# Computed changes at an antibody interface on a bacterial SH3 domain-containing protein

The target was an SH3 domain-containing protein from Gammaproteobacteria; the sequence studied may be one domain of it. SH3 domains are small, compact folds built mostly from beta strands. The binder was an antibody Fv, made of a heavy and a light variable domain. Residues are numbered sequentially along each chain as shown, not by an antibody numbering scheme.

Target sequence: MRPFTELPVTGNVKTLMSVYARKESPSIFSPVARELFVGSQVVVQGAVVGDAVEGNAHWYRIDEDTYIWAGACTQLDPYPAFPENTRTNWMAVVFDVR

Starting binder: VH: QVQLQQSGPGLVKPSGTLSLTCAVSGASISDEAIISWVRQSPGRGLEWIGGIDQDGDTYYSPSLKSRVTMSVDQPKNQFSLHLTSVTAADTAVYYCARRDQSNAYWGQGTLVTVSS VL: DIQLTQSPSSLSVSVGDRVTITCRASQAFGPSLAWYQQKPGKAPKLLLYAASKLQSGVPSRFSGSGSGTDFTLTISSLQPEDFATYYCQHEGLSWFFGGGTKVEIK

This is the structural model for those sequences.
Amino acid sequence: MRPFTELPVTGNVKTLMSVYARKESPSIFSPVARELFVGSQVVVQGAVVGDAVEGNAHWYRIDEDTYIWAGACTQLDPYPAFPENTRTNWMAVVFDVR
Amino acid sequence: QVQLQQSGPGLVKPSGTLSLTCAVSGASISDEAIISWVRQSPGRGLEWIGGIDQDGDTYYSPSLKSRVTMSVDQPKNQFSLHLTSVTAADTAVYYCARRDQSNAYWGQGTLVTVSS
Amino acid sequence: DIQLTQSPSSLSVSVGDRVTITCRASQAFGPSLAWYQQKPGKAPKLLLYAASKLQSGVPSRFSGSGSGTDFTLTISSLQPEDFATYYCQHEGLSWFFGGGTKVEIK
């Protein structure tokens, strides 16, 4: 069950660094589904607000139930209007090992 | 076994063009990896020049972007560097290097001297 | 554009000493950091990647930690073969290196 609002979007981004894809929620405390290598092409399917990392709480959903931090990616054009009115109180964190 | 073999001249005249080639064996340039040129002036640190990702997109150091061109010869699995308008400040050991998720591979290095 | 500042720029140490080298980034990028060792006339050798993962064949006396902007390389008990220059590197599409730390015999 998703406790957060998602903006449906589609598009492609490229990872700017190695990044963990997180299961079930846009949180660095969620289990890692997989690690994406730097320069990976990723299909975005939704835009959500999750844990703030370095002051940026924007995340992308990339499959049925998997999320990556948008700050590790190139920007969609146009940049999504993330649903800021639905928030989770996540702690700011440092990326774990990729 | 991945290996990077560098080739190119070690002496270049001022205002000329520095040209080097890196031949990659044991991996494809389309494999999941970043391949870059890095240089090191005598007694100084490592300086990234630019690189290419697995999609063939190129990235250049902002300080060198106006003088640097990189090209790929996919049939030969080769990655080339061209640096124009060279001066004595471009005298360095030049390396090609490849990073995948957990490994790094470096060419043998080529000392390029810019001198009359 | 990421700038990496290593400190110290050089160390004078003895065999058996604990060595700590720091790398500070101008902006956070998580644990996407590598450490290299370089000896004169040789290409750099990867020691650690992803801030803390030890490369195959690297002795366990080498360890790394940190994320965000502050990273540390530690050599728990320096050996004669560890006298070298050490570099941090951001592991992105662009490769940014620290200025290096020369570890010399006292």
């Amino acid at each position: 069950m998703r406790p957060f609002t998602e903006l449906p979007v589609t598009g492609n981004v490229k990872t700017l660094m190695s990044v963990y894809a997180r299961k079930e929620s846009p949180s660095i405390f969620s289990p890692v589904a997989r690690e994406l290598f730097v320069g990976s092409q990723v299909v975005v399917q939704g835009a959500v607000v999750g844990d703030a990392v370095e002051g940026n709480a924007h995340w992308y959903r990339i499959d049925e139930d998997t999320y990556i931090w948008a700050g590790a990616c190139t920007q969609l054009d146009p940049y999504p209007a993330f649903p800021e009115n639905t928030r989770t109180n996540w702690m700011a964190v440092v990326f774990d090992v990729r | 076994q991945v290996q990077l073999q560098q080739s190119g001249p070690g002496l270049v005249k001022p205002s000329g063009t520095l040209s080097l080639t890196c031949a990659v064996s044991g991996a494809s340039i389309s494999d999941e990896a970043i391949i870059s040129w890095v240089r090191q002036s005598p007694g100084r640190g490592l300086e990234w020049i630019g690189g290419i990702d697995q999609d063939g997109d190129t990235y250049y150091s902002p300080s060198l972007k106006s003088r640097v061109t990189m090209s790929v010869d996919q049939p030969k699995n080769q990655f080339s560097l061209h640096l124009t308008s060279v001066t004595a400040a471009d005298t360095a050991v030049y390396y090609c290097a490849r990073r995948d998720q957990s490994n790094a591979y470096w060419g043998q290095g080529t000392l390029v001297t810019v001198s009359s | 554009d990421i700038q990496l500042t290593q400190s110290p720029s050089s160390l004078s140490v003895s065999v058996g000493d604990r060595v700590t080298i720091t790398c500070r980034a101008s902006q956070a990028f998580g644990p996407s950091l590598a450490w290299y060792q370089q000896k004169p006339g040789k290409a750099p050798k990867l020691l650690l990647y992803a801030a803390s993962k030890l490369q195959s064949g690297v002795p366990s006396r080498f360890s790394g930690s940190g994320s965000g902007t502050d990273f540390t390389l530690t050599i728990s008990s320096l050996q004669p073969e560890d006298f070298a220059t050490y570099y941090c590197q951001h592991e992105g599409l662009s490769w940014f290196f620290g200025g290096g730390t020369k570890v010399e015999i006292k």

The starting antibody was modelled on a surface that mixes charged and greasy patches. On the heavy side, Asp53, Asp55 and Asp57 formed salt bridges with the target's Lys14, while Glu32, Ile34, Gln54 and Gln101 lay against the target's Phe37. On the light side, Leu93 sat against target Leu16 and Val38, Ala28 met target Glu54, and Pro31 rested on target Asp96 and Val97.

Both the structures and the effect of each replacement were computed by a prediction model, and nothing here was measured. Each candidate was compared with the parent, the best design up to that point.

## The heavy-chain loops facing Phe37 and Lys14

The first candidate carried lysine in place of heavy Asp100, a residue in the third heavy loop that made only loose contact with target Phe37. It was predicted to bind much worse, so the starting design remained the parent. The model gave no dependable placement for Lys100. Lysine is longer than aspartate and reverses its charge, and either change may have disturbed the loop.

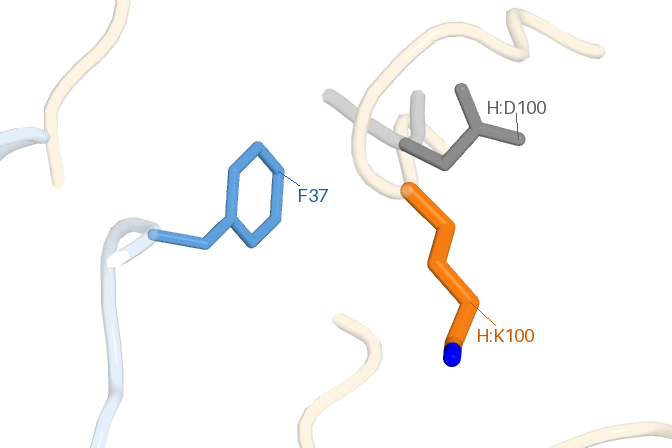
Close-up of lysine in place of heavy Asp100 near target Phe37, with the old side chain in gray, the new one in orange and the target in blue. These views use one predicted model apiece and draw its polar contacts as dashes; the text follows the consensus of the predictions, so the two can differ.

The next candidate combined tyrosine in place of heavy Ala33 with asparagine in place of heavy Arg99. Both original residues sat at the edge of target Phe37, touching it lightly. The modelled interaction became far weaker, and the parent was kept. Neither new side chain was placed with confidence. The bulk of tyrosine at a position that held alanine is a possible cause, but the pair was not separated.

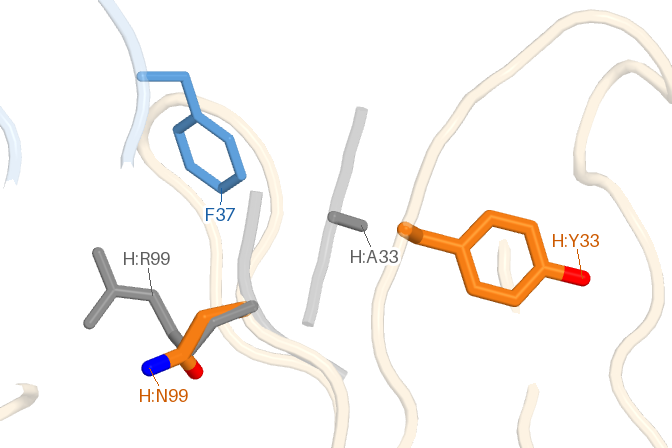
Close-up of asparagine in place of heavy Arg99 and tyrosine in place of heavy Ala33, laid onto the parent's pose near target Phe37.

Leucine in place of heavy Ile34 was then paired with asparagine in place of heavy Asp53. Ile34 had packed against target Phe37 and Val38, and Asp53 had formed a salt bridge with target Lys14. The predicted effect was strongly negative, leaving the parent unchanged. No reliable contacts were modelled for either new residue. Asparagine carries no charge and so cannot form a salt bridge with Lys14, which may account for part of the loss.

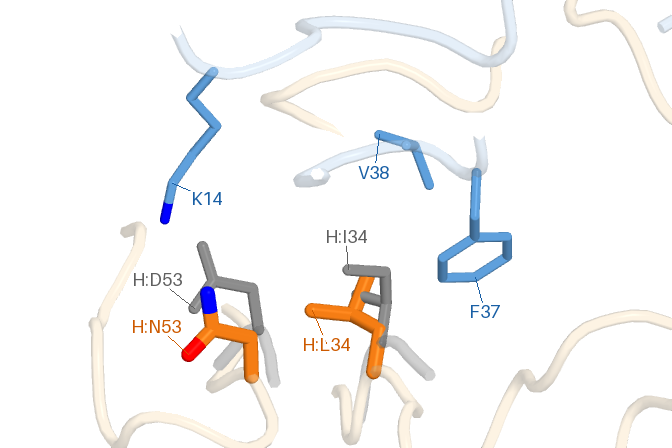
Close-up of leucine in place of heavy Ile34 and asparagine in place of heavy Asp53, laid onto the parent's pose with target Lys14, Phe37 and Val38.

Another candidate placed tryptophan at two sites, in place of heavy Ala33 and of light Pro31. The alanine grazed target Phe37; the proline, in the first light loop, packed on target Asp96 and Val97. This candidate was predicted to bind far worse than the parent, which stood. The model could not settle either tryptophan. Two small or compact residues had become very large ones, and crowding is a plausible reason, though not one that can be assigned to either site.

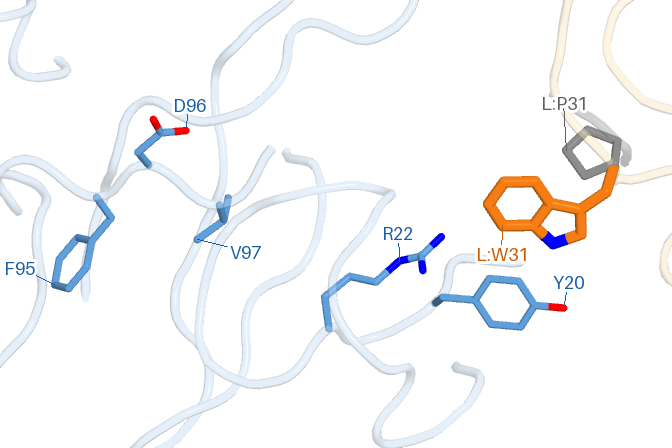
Close-up of tryptophan in place of light Pro31, with target Tyr20, Arg22, Phe95, Asp96 and Val97.

Three replacements followed together: histidine in place of heavy Tyr59, glutamate in place of heavy Asp100, and alanine in place of light Gly92. Tyr59 had lightly touched target Lys14, Asp100 target Phe37, and Gly92 target Leu16 and Val38. The modelled interaction weakened greatly, and the parent did not change. None of the new residues had a trustworthy position. All three changes look modest, and the contacts do not show which one did the harm.

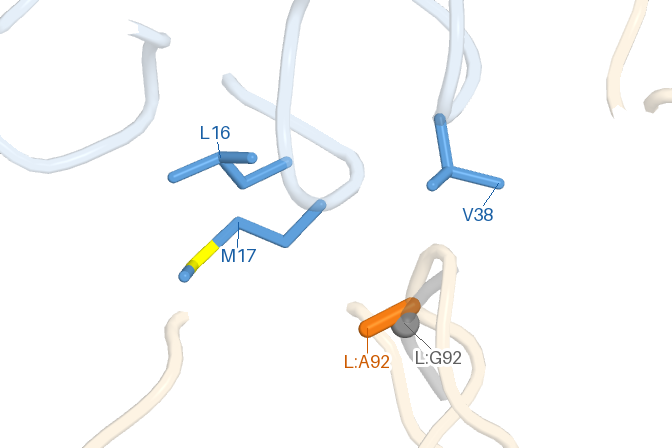
Close-up of alanine in place of light Gly92, with target Leu16, Met17 and Val38.

## Glu35, Phe37 and the Met17–Ser18 loop

This candidate had arginine in place of heavy Gln101 and asparagine in place of light Ser32. Gln101 had hydrogen-bonded to target Glu35 and packed on target Phe37, whereas Ser32 only skimmed target Met17 and Ser18. The candidate was predicted to bind better, and both replacements were carried forward in a new parent. Arg101 still packed on Phe37 and now hydrogen-bonded to the backbone of Glu35. Asn32 packed on Met17 and hydrogen-bonded to the backbone of Ser18. Light Phe29 also gained packing on Met17, and the backbones of light Leu93 and target Leu16 became hydrogen-bonded, while heavy Gln54 lost its packing on Phe37 and its bond to the Gly39 backbone. The longer polar side chain at light 32 probably reached the target more fully than serine, but the two replacements cannot be credited separately.

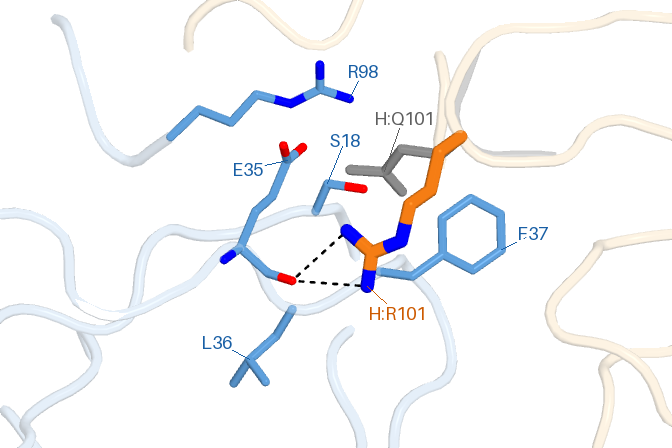
Close-up of arginine in place of heavy Gln101, with target Ser18, Glu35, Leu36, Phe37 and Arg98.

From that parent, alanine in place of light Asn32 was tested with tryptophan in place of light Gly92. Asn32 made the contacts with Met17 and Ser18 just described, and Gly92 lay loosely beside target Leu16 and Val38. The predicted effect was severely negative, and the parent was retained. Neither new side chain was modelled with confidence. Alanine has no polar side-chain group to replace asparagine's hydrogen bond, though the bulky tryptophan may have contributed as well.

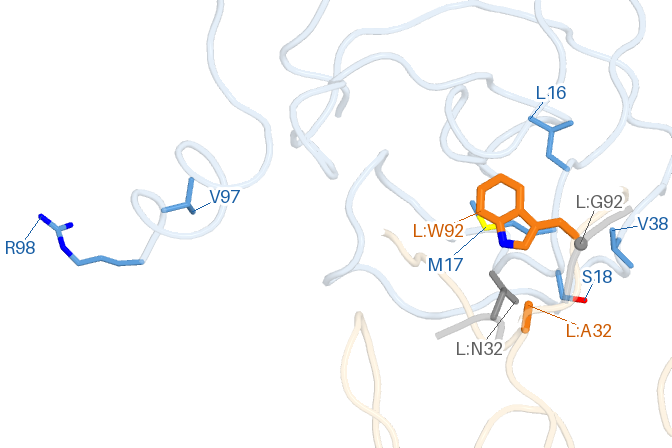
Close-up of tryptophan in place of light Gly92 and alanine in place of light Asn32, with target Leu16, Met17, Ser18, Val38, Val97 and Arg98.

Glycine in place of heavy Ala33 was a single replacement at a residue lightly touching target Phe37. It was predicted to bind worse, though without the collapse seen in several other candidates, and the parent stayed. Gly33 kept the same light touch on Phe37. The contacts therefore explain little; glycine's greater backbone flexibility is one possibility.

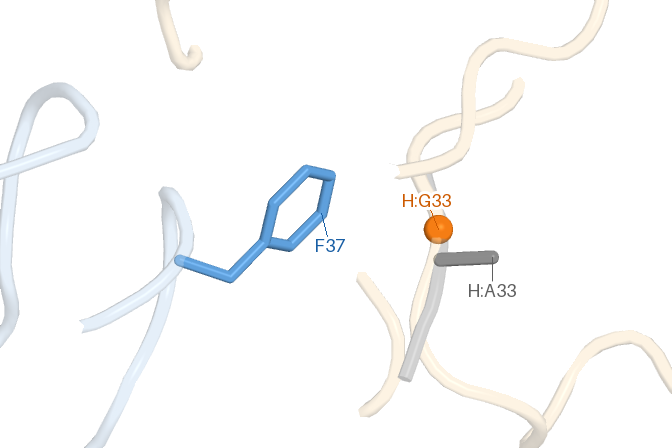
Close-up of glycine in place of heavy Ala33 near target Phe37.

Leucine in place of light Gly30 was also made alone. Gly30, in the first light loop, had no lasting contact with the target. The modelled interaction became much weaker, and the parent was unchanged. Leu30 did pack on target Val19, Val53 and Trp69, but light Ala28 lost its packing on Glu54, and light Phe29 and Asn32 lost theirs on Met17. The larger side chain may have gained its own contacts at the expense of its neighbors'.

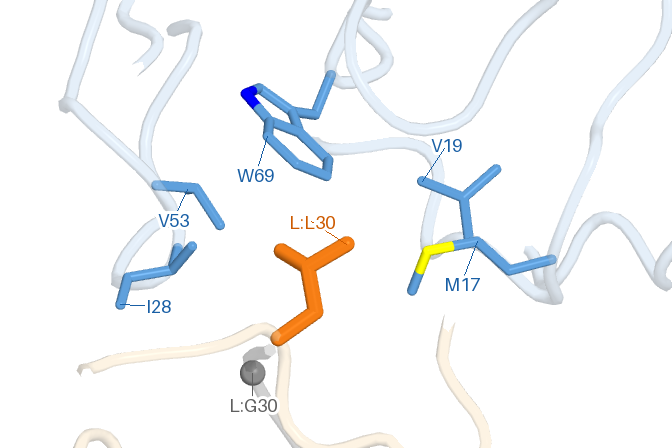
Close-up of leucine in place of light Gly30, with the old binder laid onto the new pose and target Met17, Val19, Ile28, Val53 and Trp69 drawn.

## The first light loop and its neighbors

The following candidate combined lysine in place of heavy Ser102, isoleucine in place of light Phe29 and threonine in place of light Pro31. Phe29 packed on target Met17; in this parent, neither Ser102 nor Pro31 had a steady target contact. The predicted effect was positive, and all three replacements entered the new parent. Lys102 and Thr31 remained without steady contacts, and Ile29 touched Met17 only loosely. Light Asn32, however, gained packing on Ser18. The smaller isoleucine may have eased the fit of the loop, but the contacts do not settle which replacement helped.

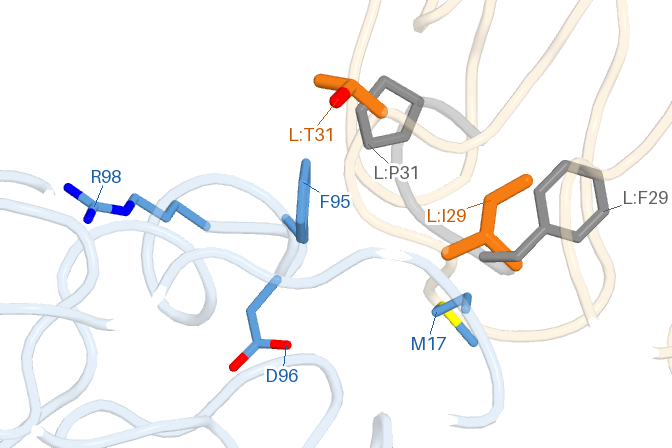
Close-up of isoleucine in place of light Phe29 and threonine in place of light Pro31, with target Met17, Phe95, Asp96 and Arg98.

Leucine in place of light Gln27 was next joined by aspartate in place of light Asn32. Gln27 brushed target Glu54, while Asn32 packed on Met17 and Ser18 and hydrogen-bonded to the Ser18 backbone. This candidate was predicted to bind far worse, and the parent held its place. The model supported no firm position for either new residue. Aspartate is close to asparagine in size but negatively charged, so charge may matter here, with the caveat that Gln27 had changed too.

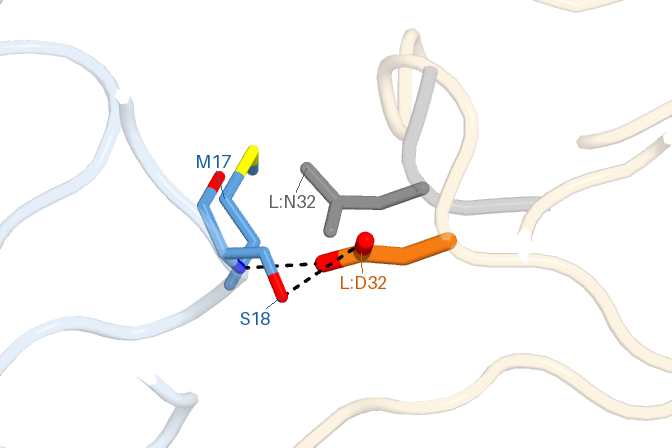
Close-up of aspartate in place of light Asn32, with target Met17 and Ser18.

Threonine in place of light Asn32 then tested that position by itself, against the same Met17 and Ser18 contacts. The candidate was predicted to bind worse, and Asn32 stayed in the parent. Thr32 still packed on Met17 but lost both the packing on Ser18 and the hydrogen bond to its backbone. Threonine is shorter than asparagine and lacks its amide, which likely explains the loss.

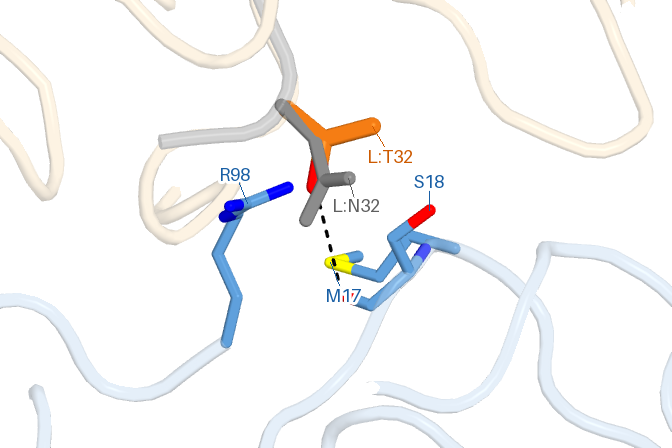
Close-up of threonine in place of light Asn32, with target Met17, Ser18 and Arg98.

A further candidate had phenylalanine in place of heavy Ile34, proline in place of heavy Arg101 and proline in place of light Gly92. Ile34 packed on target Val38, Arg101 hydrogen-bonded to the Glu35 backbone and packed on Phe37, and Gly92 lay loosely near Leu16, Met17 and Val38. The modelled interaction was drastically weaker, and the parent was kept. No confident contacts remained at the changed positions. Proline lacks arginine's charge and reach, a likely handicap beside Glu35, but the three effects cannot be separated.

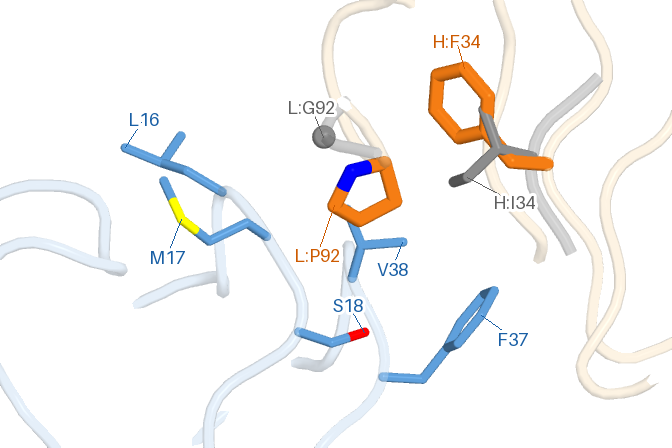
Close-up of proline in place of light Gly92 and phenylalanine in place of heavy Ile34, laid onto the parent's pose with target Leu16, Met17, Ser18, Phe37 and Val38.

## From the Glu54–Trp69 side to the Leu16 edge

Here tyrosine in place of heavy Asp100 came with histidine in place of light Ala28 and tryptophan in place of light Glu91. Asp100 grazed target Phe37, Ala28 packed on target Glu54 and hydrogen-bonded to it through its own backbone, and Glu91 sat loosely by Met17, Ser18 and Val38. The predicted effect was heavily negative, so the parent remained. None of the new side chains was placed reliably. Each was larger than the one it replaced, and crowding is again a reasonable but unproven explanation.

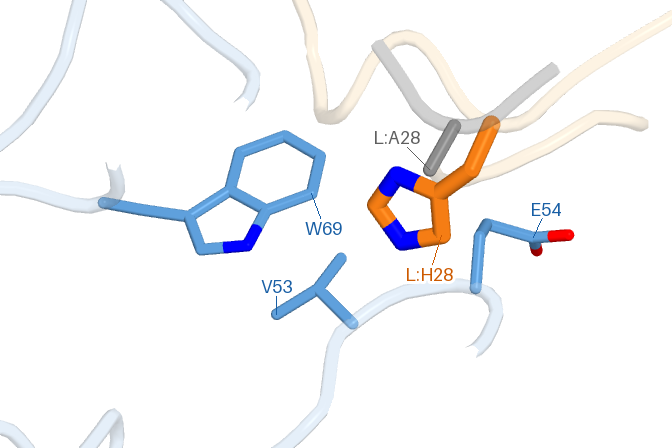
Close-up of histidine in place of light Ala28, with target Val53, Glu54 and Trp69.

Leucine in place of light Gly30 was tried again, now in a parent containing Lys102, Ile29 and Thr31. Gly30 still had no steady target contact. This time the candidate was predicted to bind better, and Leu30 was carried forward. It packed on target Met17, Val19 and Trp69, a nonpolar group well suited to leucine. The opposite outcome in the earlier parent suggests that the surrounding residues decide whether this side chain can be accommodated, although which of them matters is unknown.

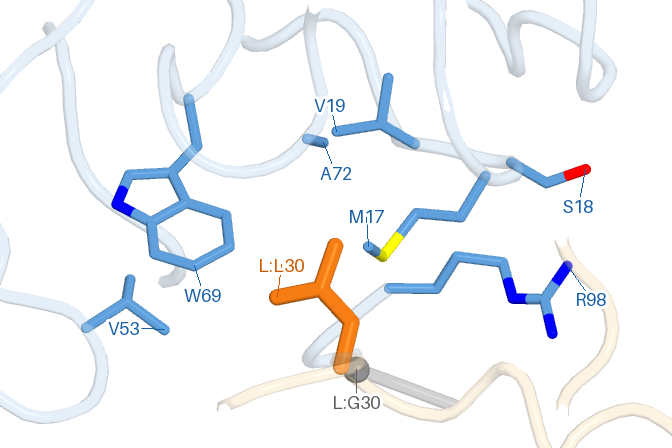
Close-up of leucine in place of light Gly30, with target Met17, Ser18, Val19, Val53, Trp69, Ala72 and Arg98.

Glutamate in place of light Asn32 was combined with serine in place of light Leu93. Asn32 held Met17 and Ser18 as before; Leu93 packed on target Lys14, Leu16 and Val38 and shared a backbone hydrogen bond with Leu16. The candidate was predicted to bind much worse, and the parent was left as it was. Glu32 kept the packing on Met17 and Ser18 but not the hydrogen bond, while Ser93 kept only its backbone bond. Serine is small and polar, a poor substitute for leucine against nonpolar neighbors, so both sites may have contributed.

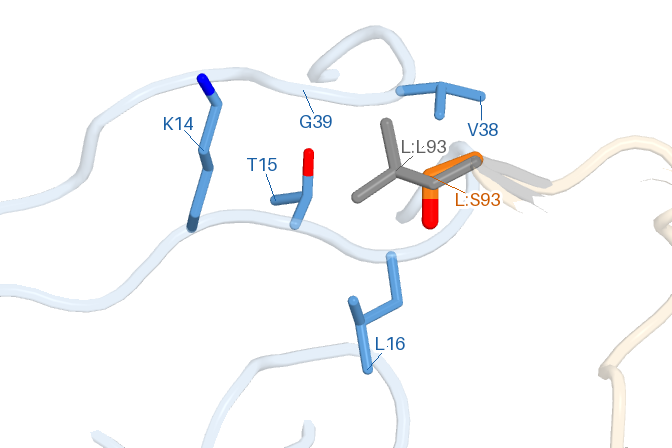
Close-up of serine in place of light Leu93, with target Lys14, Thr15, Leu16, Val38 and Gly39.

Tyrosine in place of heavy Asp100 was next examined alone, with Asp100 still only grazing Phe37. The modelled interaction became far weaker, and the parent did not change. Tyr100 found no steady target contact, and the whole pose shifted. Heavy Arg101 lost its salt bridge with Glu35, Gln54 its hydrogen bond to the Val38 backbone, and Glu32 its packing on Phe37; new packing by Glu32 on Ser40 and by Lys102 on Phe37 did not compensate. The bulk of tyrosine may have forced the loop out of place.

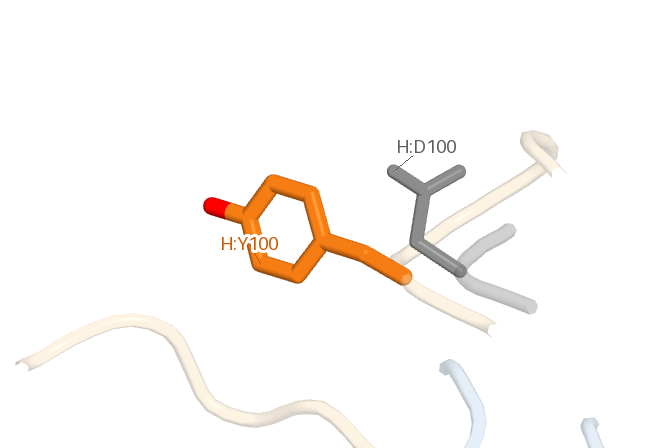
Close-up of tyrosine in place of heavy Asp100, with the old binder laid onto the new pose and no target residue close enough to be drawn.

Phenylalanine in place of light Lys53 was paired with isoleucine in place of light Leu93. Lys53 touched target Tyr20 only lightly, and Leu93 packed on Lys14, Leu16 and Val38. Predicted binding was essentially unchanged, and the parent was kept. Phe53 had no steady contact. Ile93 retained the backbone bond to Leu16 and the packing on Leu16 and Val38, but not that on Lys14. Isoleucine is as nonpolar as leucine and similar in size, which fits the neutral result.

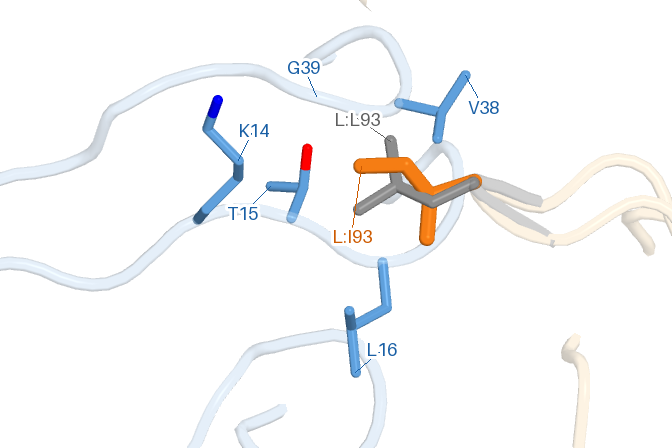
Close-up of isoleucine in place of light Leu93, with target Lys14, Thr15, Leu16, Val38 and Gly39.

The best design overall was therefore the parent that gained light Leu30. It also carried heavy Arg101 and Lys102 and light Ile29, Thr31 and Asn32, and it was predicted to bind far better than the starting antibody.

Final binder: VH: QVQLQQSGPGLVKPSGTLSLTCAVSGASISDEAIISWVRQSPGRGLEWIGGIDQDGDTYYSPSLKSRVTMSVDQPKNQFSLHLTSVTAADTAVYYCARRDRKNAYWGQGTLVTVSS VL: DIQLTQSPSSLSVSVGDRVTITCRASQAILTNLAWYQQKPGKAPKLLLYAASKLQSGVPSRFSGSGSGTDFTLTISSLQPEDFATYYCQHEGLSWFFGGGTKVEIK

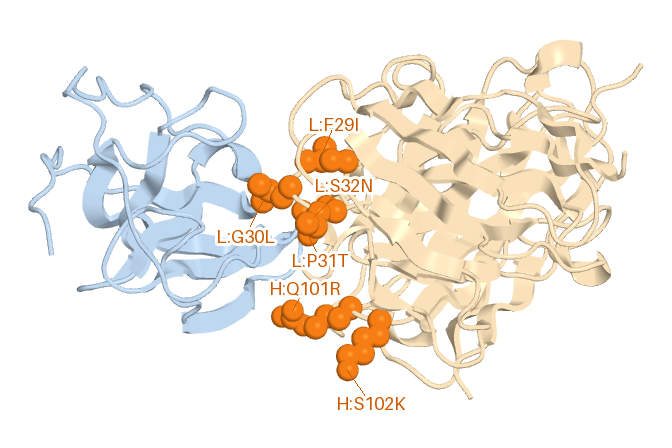
The whole final complex, with the target in pale blue, the binder in pale orange and the side chains that differ from the start as orange spheres.

## What this target wants from a binder

The predictions favor acidic side chains facing target Lys14. Heavy Asp53, Asp55 and Asp57 all formed salt bridges with it in the final model, although only Asp53 was tested, and then alongside Ile34. Near Glu35 and Phe37, they favor a long, positively charged residue at heavy 101, with the reservation that arginine arrived together with light Asn32.

Light 32 is the most thoroughly tested position. It appears to need asparagine, which both packs on Met17 and Ser18 and hydrogen-bonds to the Ser18 backbone. Alanine, aspartate, threonine and glutamate all accompanied weaker predictions, but only threonine was tested alone. Light 93 calls for a medium-sized nonpolar side chain against Leu16 and Val38: isoleucine was tolerated, whereas serine coincided with a large loss in a combined candidate. At light 30, leucine can use the nonpolar patch of Met17, Val19 and Trp69, but only in a suitable loop.

The predictions advise against lysine or tyrosine at heavy 100, since each was strongly unfavorable by itself. Heavy 33 seems best left as alanine: glycine alone was worse, and large aromatic residues failed in combinations. Changes at heavy 34 and light 92 also accompanied large losses, but never in isolation, so caution there is sensible rather than established.